The target was a nuclease, or possibly one domain of it, and the binder was a nanobody (VHH).

Target sequence: MYEYKIKEVVQTVDGDTVDVILDLGFNMFKKERIRLNGIDAPESRTLDTEEKMFGLEAKEFLGRRMAECQNLWVATEKDGKYGRMLGDIWCGAICINEEMVKRGYAWKYDGGKKTKNFDTLRALRVKS

Starting nanobody: EVQLLESGGGEVQPGGSLRLSCAASGFQLEFTSMSWYRQAPGKQREWVSHISFNGRIKYAESVKGRFTISRDNAKNTLYLQMSSLRAEDTAVYYCARRVPPRALELGVWGQGTLVTVKP

Here is the predicted structure of the unmutated complex.
Amino acid sequence: MYEYKIKEVVQTVDGDTVDVILDLGFNMFKKERIRLNGIDAPESRTLDTEEKMFGLEAKEFLGRRMAECQNLWVATEKDGKYGRMLGDIWCGAICINEEMVKRGYAWKYDGGKKTKNFDTLRALRVKS
Amino acid sequence: EVQLLESGGGEVQPGGSLRLSCAASGFQLEFTSMSWYRQAPGKQREWVSHISFNGRIKYAESVKGRFTISRDNAKNTLYLQMSSLRAEDTAVYYCARRVPPRALELGVWGQGTLVTVKP
């Protein structure tokens, strides 16, 4: 596991994927696409109107949450064969991946079969 | 405030069993990755087991097959079921909420619970 400061958020691709500039030290920087580990967000680019709404809201929340953070960084692991970088995104000691699930913007995901239960997300948003 | 209270330690014979508990307050275990650590006298604190917020579980090789991590979200309590205990398992056991290594000073540790395995 490697840890990097995030110098810049380039764009929020969707609710579980973000493009960032990593600070590697020695004035060295690298653009990386980070898949948020352990979560699955609704698709924001779909014809399903309900899923699209949840997906756009998840994307907006992730982007806003990262933009508000003064001390943003990522703990990474490799994604095996696909070449994606999996990461836990941290604001100080708060894990944004966990926050996405707790606040009802993403489902917990462990690599198994994806199921899309929007009632689960609604329930968490009412509690928050 | 975040607080962690370990309990369930004691003296056992080799081959015995104990169940450790970690009562959490100030946050919800349901959405939080948690670990067990232990520290034997004169040694560095070592990782024992982990349960991720998404339910993934990992064990240190030295305890695999003998220890089981679990949680009860309704009681906001983390557990470590230890069986087939050995002398080398003697240590103070700590639960911890995951914090990044760069923010270790923000980590919360309880007093721990002592497990002693004696002949």
């Amino acid at each position: 596991m490697y840890e990097y400061k995030i110098k810049e958020v380039v764009q929020t691709v969707d609710g579980d994927t973000v493009d960032v500039i990593l600070d590697l030290g020695f004035n060295m920087f690298k653009k990386e696409r980070i898949r948020l580990n352990g979560i699955d967000a609704p698709e924001s680019r779909t014809l399903d109107t309900e899923e699209k709404m949840f997906g756009l809201e998840a994307k907006e929340f992730l982007g806003r949450r990262m933009a508000e953070c003064q001390n943003l960084w990522v703990a990474t692991e490799k994604d095996g064969k696909y070449g994606r970088m999996l990461g836990d995104i941290w604001c100080g000691a708060i894990c944004i991946n966990e926050e996405m699930v707790k606040r009802g913007y993403a489902w917990k995901y462990d690599g198994g079969k994806k199921t899309k239960n929007f009632d689960t997300l609604r329930a968490l948003r009412v509690k928050s | 405030e975040v607080q962690l209270l370990e309990s369930g330690g004691g003296e056992v014979q080799p081959g015995g069993s104990l169940r450790l508990s970690c009562a959490a307050s100030g946050f919800q275990l349901e959405f939080t990755s948690m670990s067990w650590y232990r520290q034997a006298p004169g040694k560095q604190r070592e990782w024992v087991s982990h349960i991720s917020f998404n339910g993934r579980i990992k064990y240190a090789e030295s305890v695999k097959g003998r220890f089981t991590i679990s949680r009860d979200n309704a009681k906001n309590t983390l557990y470590l079921q230890m069986s087939s205990l050995r002398a080398e398992d003697t240590a103070v056991y700590y639960c911890a909420r995951r914090v990044p290594p760069r923010a270790l000073e923000l980590g919360v540790w309880g007093q721990g619970t002592l497990v002693t395995v004696k002949p």

The site ran from a strand surface bearing target Glu3, Trp73 and Trp90, across a helix carrying Glu98, Val101 and Lys102, to loops around Gly38, Lys108 and Asp110. Numbering is sequential along each chain and follows no antibody scheme. All structures and binding outcomes here were computed, not measured. Each candidate was compared with the baseline, the best design at that point.

## Candidate 1: p.Ser33Tyr

According to the structural model, p.Ser33Tyr greatly decreased binding to the target. In CDR1, Ser33 had hydrogen-bonded to target Glu98 through both its backbone and its hydroxyl. The tyrosine variant could not be placed reliably on the target, perhaps because the ring was too large for so close an approach. Serine stayed.

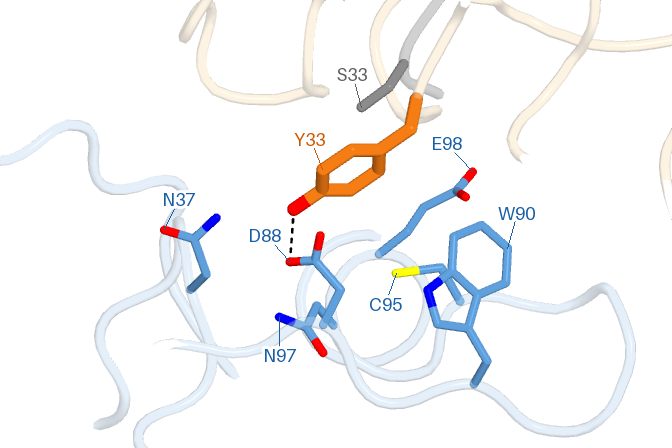
Close-up of p.Ser33Tyr, with the old side chain in gray, the new one in orange and target residues, including Trp90, Asn97 and Glu98, in blue. Throughout, dashed lines are the polar contacts of just the one model drawn; the discussion ignores those that don't recur across predictions.

## Candidate 2: p.Phe31Tyr

Carrying p.Phe31Tyr, the nanobody was predicted to bind about as well as the baseline. Phe31 in CDR1 had rested against target Val101, Lys102 and Leu124, and tyrosine exchanged Leu124 for Lys108. Binder Glu30 gained a salt bridge to that lysine, while binder Phe53 lost its backbone hydrogen bond to it. These shifts may have offset one another, and phenylalanine was retained.

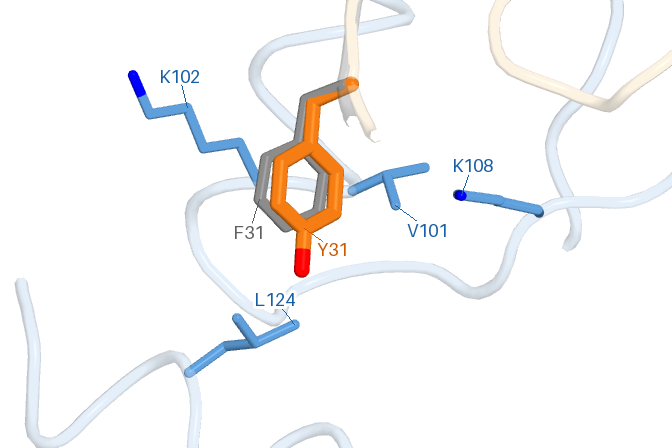
The p.Phe31Tyr change beside target Val101, Lys102, Lys108 and Leu124.

## Candidate 3: p.Arg98Tyr

Model output for p.Arg98Tyr showed improved binding to the target. Arg98 in CDR3 had formed salt bridges with target Asp88 and Glu98 and leaned on Trp90, and tyrosine kept only the tryptophan contact. Binder Ala103 now reached target Ala93, while binder Pro101 eased away from target Glu3. An aromatic partner for Trp90 may have been worth more than the salt bridges, since charged groups pay a price for shedding water. This candidate became the baseline.

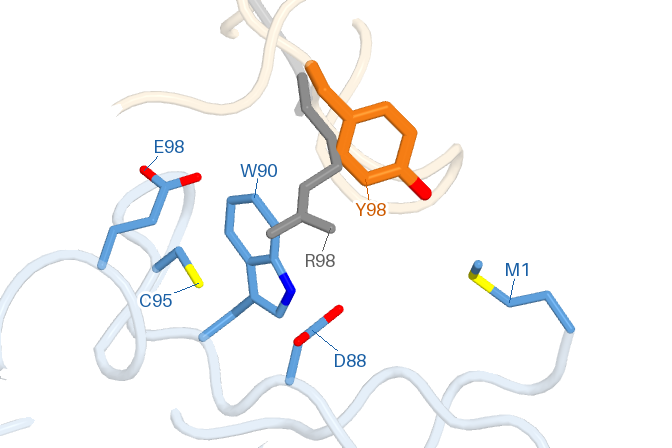
The p.Arg98Tyr change with target Asp88, Trp90 and Glu98.

## Candidate 4: p.Asn54Val

With p.Asn54Val in place, the target was predicted to be engaged better than by the baseline. Asn54 in CDR2 had touched target Gly38 and hydrogen-bonded to the backbone of Tyr109. Valine gave up that bond but fitted against Gly38, Lys108 and Asp110. Binder Phe53 shifted its packing from target Val101 to Lys108, and binder Pro100 picked up target Ala75. Compact nonpolar packing seemed to suit these target loops, and the change was carried forward alongside p.Arg98Tyr.

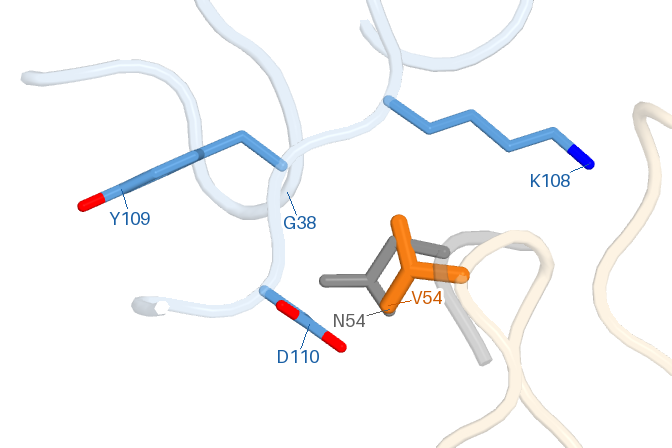
The p.Asn54Val change among target Gly38, Lys108, Tyr109 and Asp110.

## Candidate 5: p.Phe53Ser

Against this target, the p.Phe53Ser variant was computed to be a far worse binder than the baseline. Phe53 in CDR2 had nestled among target Gly38, Ile39, Asn97, Glu98 and Lys108, its backbone hydrogen-bonded to Lys108. With serine, no dependable arrangement of the complex emerged. A small polar side chain probably could not fill the space between the target's helix and loops. The change was dropped.

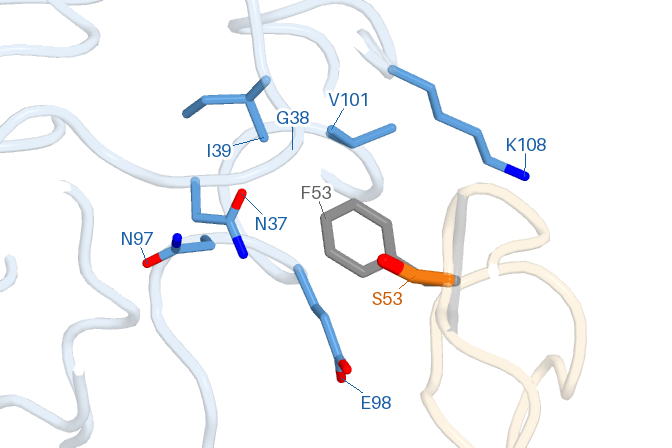
The p.Phe53Ser variant laid onto the earlier design's pose, with target Gly38, Ile39, Asn97, Glu98 and Lys108.

## Candidate 6: p.Phe53Lys

According to the structural model, p.Phe53Lys sharply decreased binding. The nanobody's position was again too uncertain for new contacts to be read. Lysine has length but lacks a flat ring, and it would presumably have brought a charge into the space that phenylalanine filled beside target Ile39. The baseline stood.

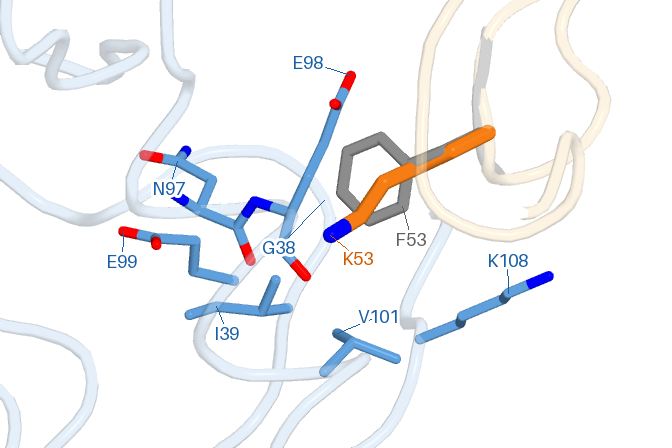
The p.Phe53Lys variant superimposed on the earlier design's pose, near target Gly38, Ile39, Glu98 and Lys108.

## Candidate 7: p.Pro101Leu

Carrying p.Pro101Leu, the nanobody was expected to be a weaker binder than the baseline. Pro101 in CDR3 had only grazed target Met1 and Glu3, and leucine merely brushed Glu3. The losses appeared nearby, where binder Pro100 left target Ala75 and binder Ala103 left target Trp73. This suggested that proline's rigid ring helped hold its neighbours in position. Proline was kept.

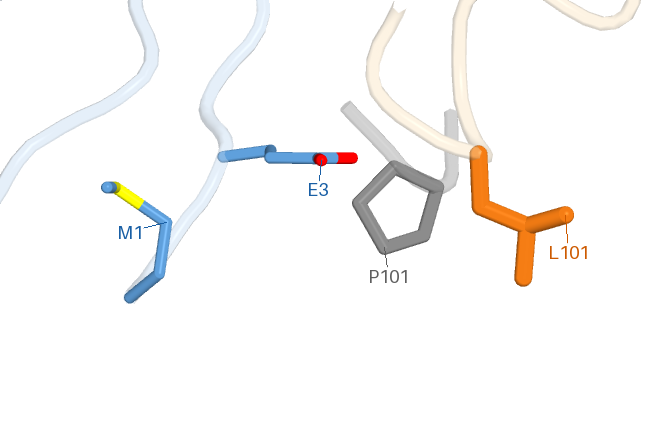
The p.Pro101Leu change near target Met1 and Glu3.

## Candidate 8: p.Ala103Phe

Model output for p.Ala103Phe indicated impaired binding. Ala103 in CDR3 had sat against target Trp73 and Ala93, and phenylalanine kept both and added Gly92. However, binder Pro100 lost target Ala75, and binder Arg102 traded its packing and backbone hydrogen bond with target Glu3 for a salt bridge. The larger side chain appeared to gain its contact by displacing the rest of the loop. Alanine remained.

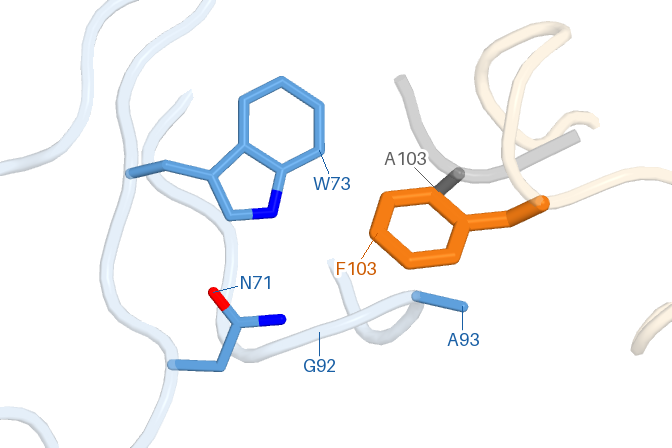
The p.Ala103Phe change with target Trp73, Gly92 and Ala93.

## Candidate 9: p.Pro100Gly

With p.Pro100Gly in place, modelled engagement of the target was far worse than with the baseline. Pro100 in CDR3 had lain against target Met1, Trp73, Ala75 and Trp90, whereas glycine made no lasting contact. Binder Ala103 came away from target Trp73 and Ala93, and a salt bridge replaced the backbone hydrogen bond from binder Arg102 to target Glu3. Glycine probably loosened the loop as well as removing nonpolar surface. It was not adopted.

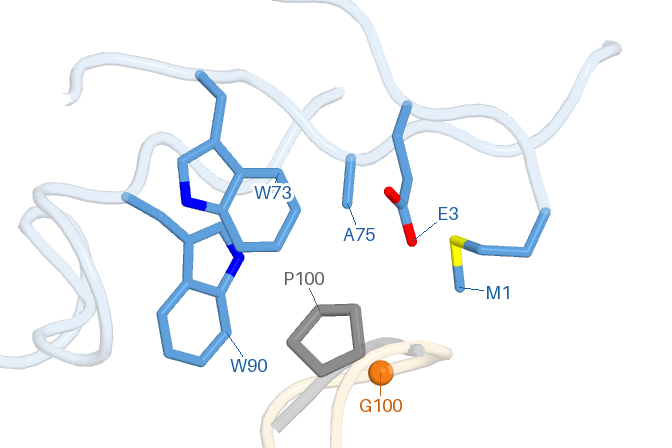
The p.Pro100Gly change facing target Met1, Trp73, Ala75 and Trp90.

## Candidate 10: p.Pro100Val

The p.Pro100Val variant was predicted to be a much poorer binder of the target than the baseline. Of proline's partners, valine retained only target Trp90. Binder Arg102 again lost its backbone hydrogen bond and Ala103 its packing, although Phe53 regained target Val101. Similar size and hydrophobicity were apparently not enough, which pointed to proline's ring shape and backbone restraint. The baseline was unchanged.

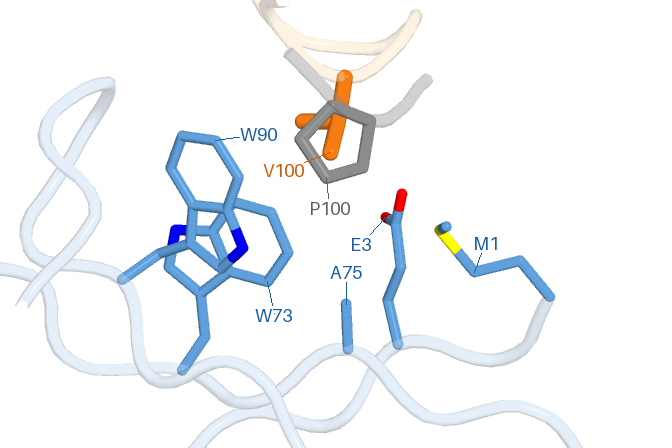
The p.Pro100Val change beside target Trp73, Ala75 and Trp90.

## Candidate 11: p.Lys58Glu

According to the structural model, p.Lys58Glu decreased binding to the target. Lys58 in CDR2 had formed a salt bridge with target Glu77, while glutamate found no stable partner. Binder Arg102 also came close to the like-charged target Lys5. The simplest reading was that reversing the charge removed a useful attraction, and lysine stayed.

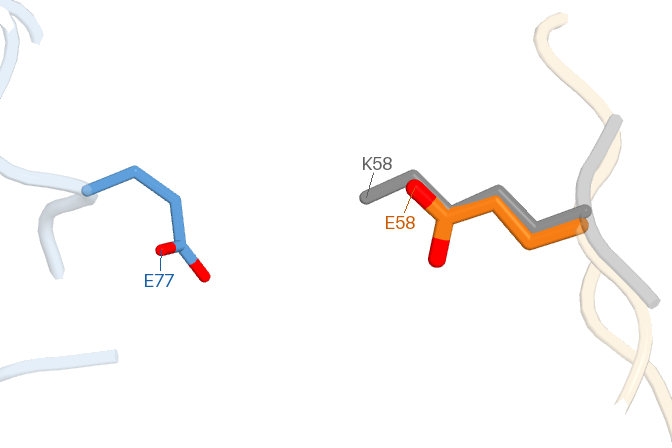
The p.Lys58Glu change with target Glu77.

## Candidate 12: p.Phe53Tyr

Carrying p.Phe53Tyr, the nanobody was predicted to bind far more weakly than the baseline. Tyrosine preserved the contacts with target Gly38, Ile39 and Glu98 and the backbone hydrogen bond to Lys108. It added a hydrogen bond to the backbone of target Asn37, but no longer packed against Asn97 or Lys108. The hydroxyl may have disturbed a snug fit, though the contacts did not fully explain so large a drop. Phenylalanine was retained.

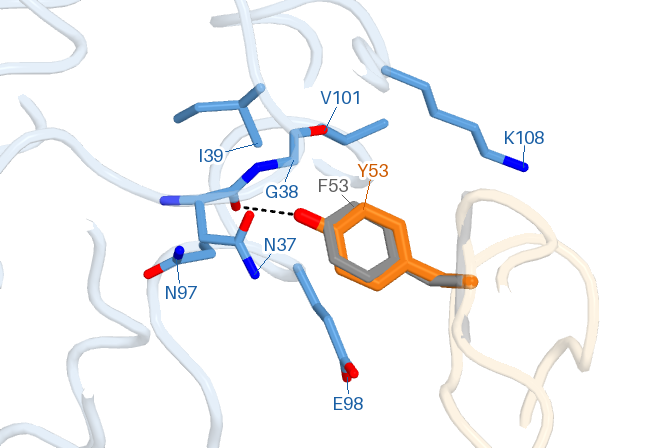
The p.Phe53Tyr change among target Asn37, Gly38, Ile39, Asn97, Glu98 and Lys108.

## Candidate 13: p.Pro100Trp

Model output for p.Pro100Trp showed severely impaired binding. Tryptophan reached target Ala75 and Trp90 but missed Met1 and Trp73, and binder Ala103 also lost Trp73. Like glycine and valine, the large aromatic side chain seemed unable to reproduce proline's fit against the target tryptophans. The change was set aside.

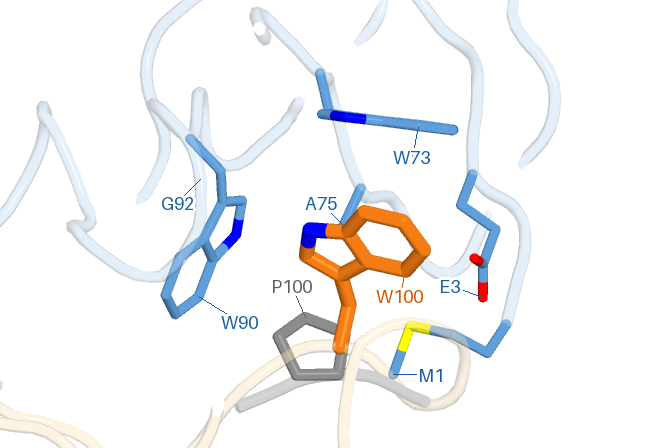
The p.Pro100Trp change with target Met1, Trp73, Ala75 and Trp90.

## Candidate 14: p.Val54Lys

With p.Val54Lys in place, the target was expected to be engaged far less well than by the baseline. Lysine kept valine's contacts with target Gly38 and Asp110, adding a hydrogen bond to Asn37 and a salt bridge to Asp110. It lost the packing against target Lys108, and binder Arg56 no longer rested on Asp110. A long, charged side chain may have competed with Arg56, but the size of the loss was not evident from the contacts. Valine stayed.

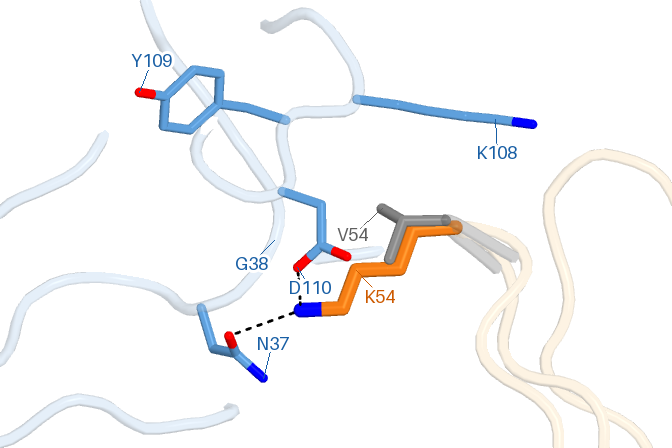
The p.Val54Lys change beside target Asn37, Gly38, Lys108 and Asp110.

## Candidate 15: p.Thr32Tyr

Against this target, the p.Thr32Tyr variant was computed to be a better binder than the baseline. Thr32 in CDR1 had made only glancing contact with target Glu98, whereas tyrosine hydrogen-bonded to Lys102 on the same helix. Its longer reach probably let an underused position contribute without disturbing other contacts. The change joined p.Asn54Val/p.Arg98Tyr in the baseline.

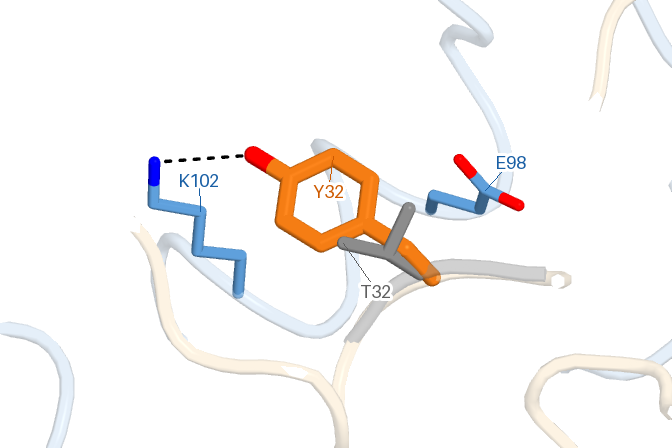
The p.Thr32Tyr change with target Glu98 and Lys102.

## Candidate 16: p.Pro100Gly

According to the structural model, p.Pro100Gly greatly decreased binding on the updated baseline too. Proline had fitted against target Trp73, Ala75 and Trp90, while glycine only skimmed the tryptophans. Binder Val99 lost Trp90, and binder Arg102 lost both Trp73 and its backbone hydrogen bond to target Glu3. Binder Pro101 settled against Glu3 and Trp73, suggesting that the loop rearranged without making up the loss. Proline was kept.

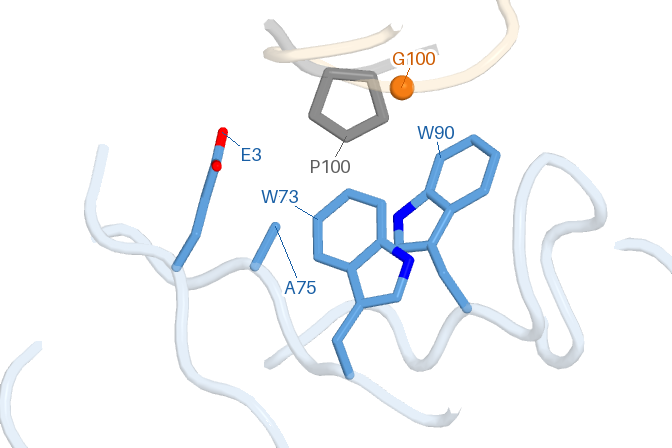
The p.Pro100Gly change near target Glu3, Trp73, Ala75 and Trp90.

## Candidate 17: p.Arg102Lys

Carrying p.Arg102Lys, the nanobody was predicted to bind much like the baseline. Lysine at this CDR3 position kept arginine's backbone hydrogen bond to target Glu3 and its contact with Trp73, and added packing against Glu3. A backbone bond needs no particular side chain, which may explain why another long, basic residue served about equally well. Arginine remained.

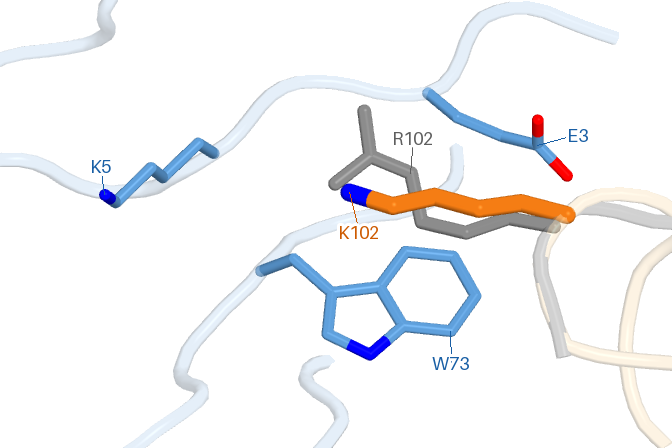
The p.Arg102Lys change beside target Glu3, Lys5 and Trp73.

## Final design and interface preferences

The best design carried p.Thr32Tyr/p.Asn54Val/p.Arg98Tyr. Its predicted binding was far better than that of the starting nanobody, and its interface was modelled with confidence.

Final sequence: EVQLLESGGGEVQPGGSLRLSCAASGFQLEFYSMSWYRQAPGKQREWVSHISFVGRIKYAESVKGRFTISRDNAKNTLYLQMSSLRAEDTAVYYCARYVPPRALELGVWGQGTLVTVKP

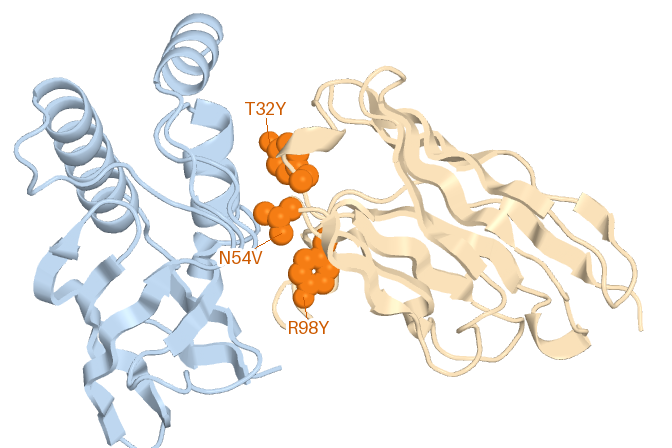
The whole final complex, with the target in pale blue, the binder in pale orange and the side chains that differ from the start as orange spheres.

The predictions favored a binder anchored by Phe53, between the target's helix and loops, and Pro100, against target Trp73 and Trp90. Every replacement tried at either position fared far worse, even tyrosine for phenylalanine. Around Pro100, they favored an aromatic Tyr98 against target Trp90, a rigid Pro101 and a small Ala103.

In the other binder loops, they favored a small hydrogen-bonding Ser33 facing target Glu98, Tyr32 reaching target Lys102, a compact nonpolar Val54 beside target Gly38, and a positive Lys58 opposite target Glu77. Binder position 31 accepted phenylalanine or tyrosine, and position 102 arginine or lysine.

The predictions argued against bulky rings at binder positions 33 and 103, replacing either CDR3 proline, lysine at 54 and negative charge at 58. Overall, they favored preserving close packing and the shape of CDR3 over adding hydrogen bonds or salt bridges at their expense.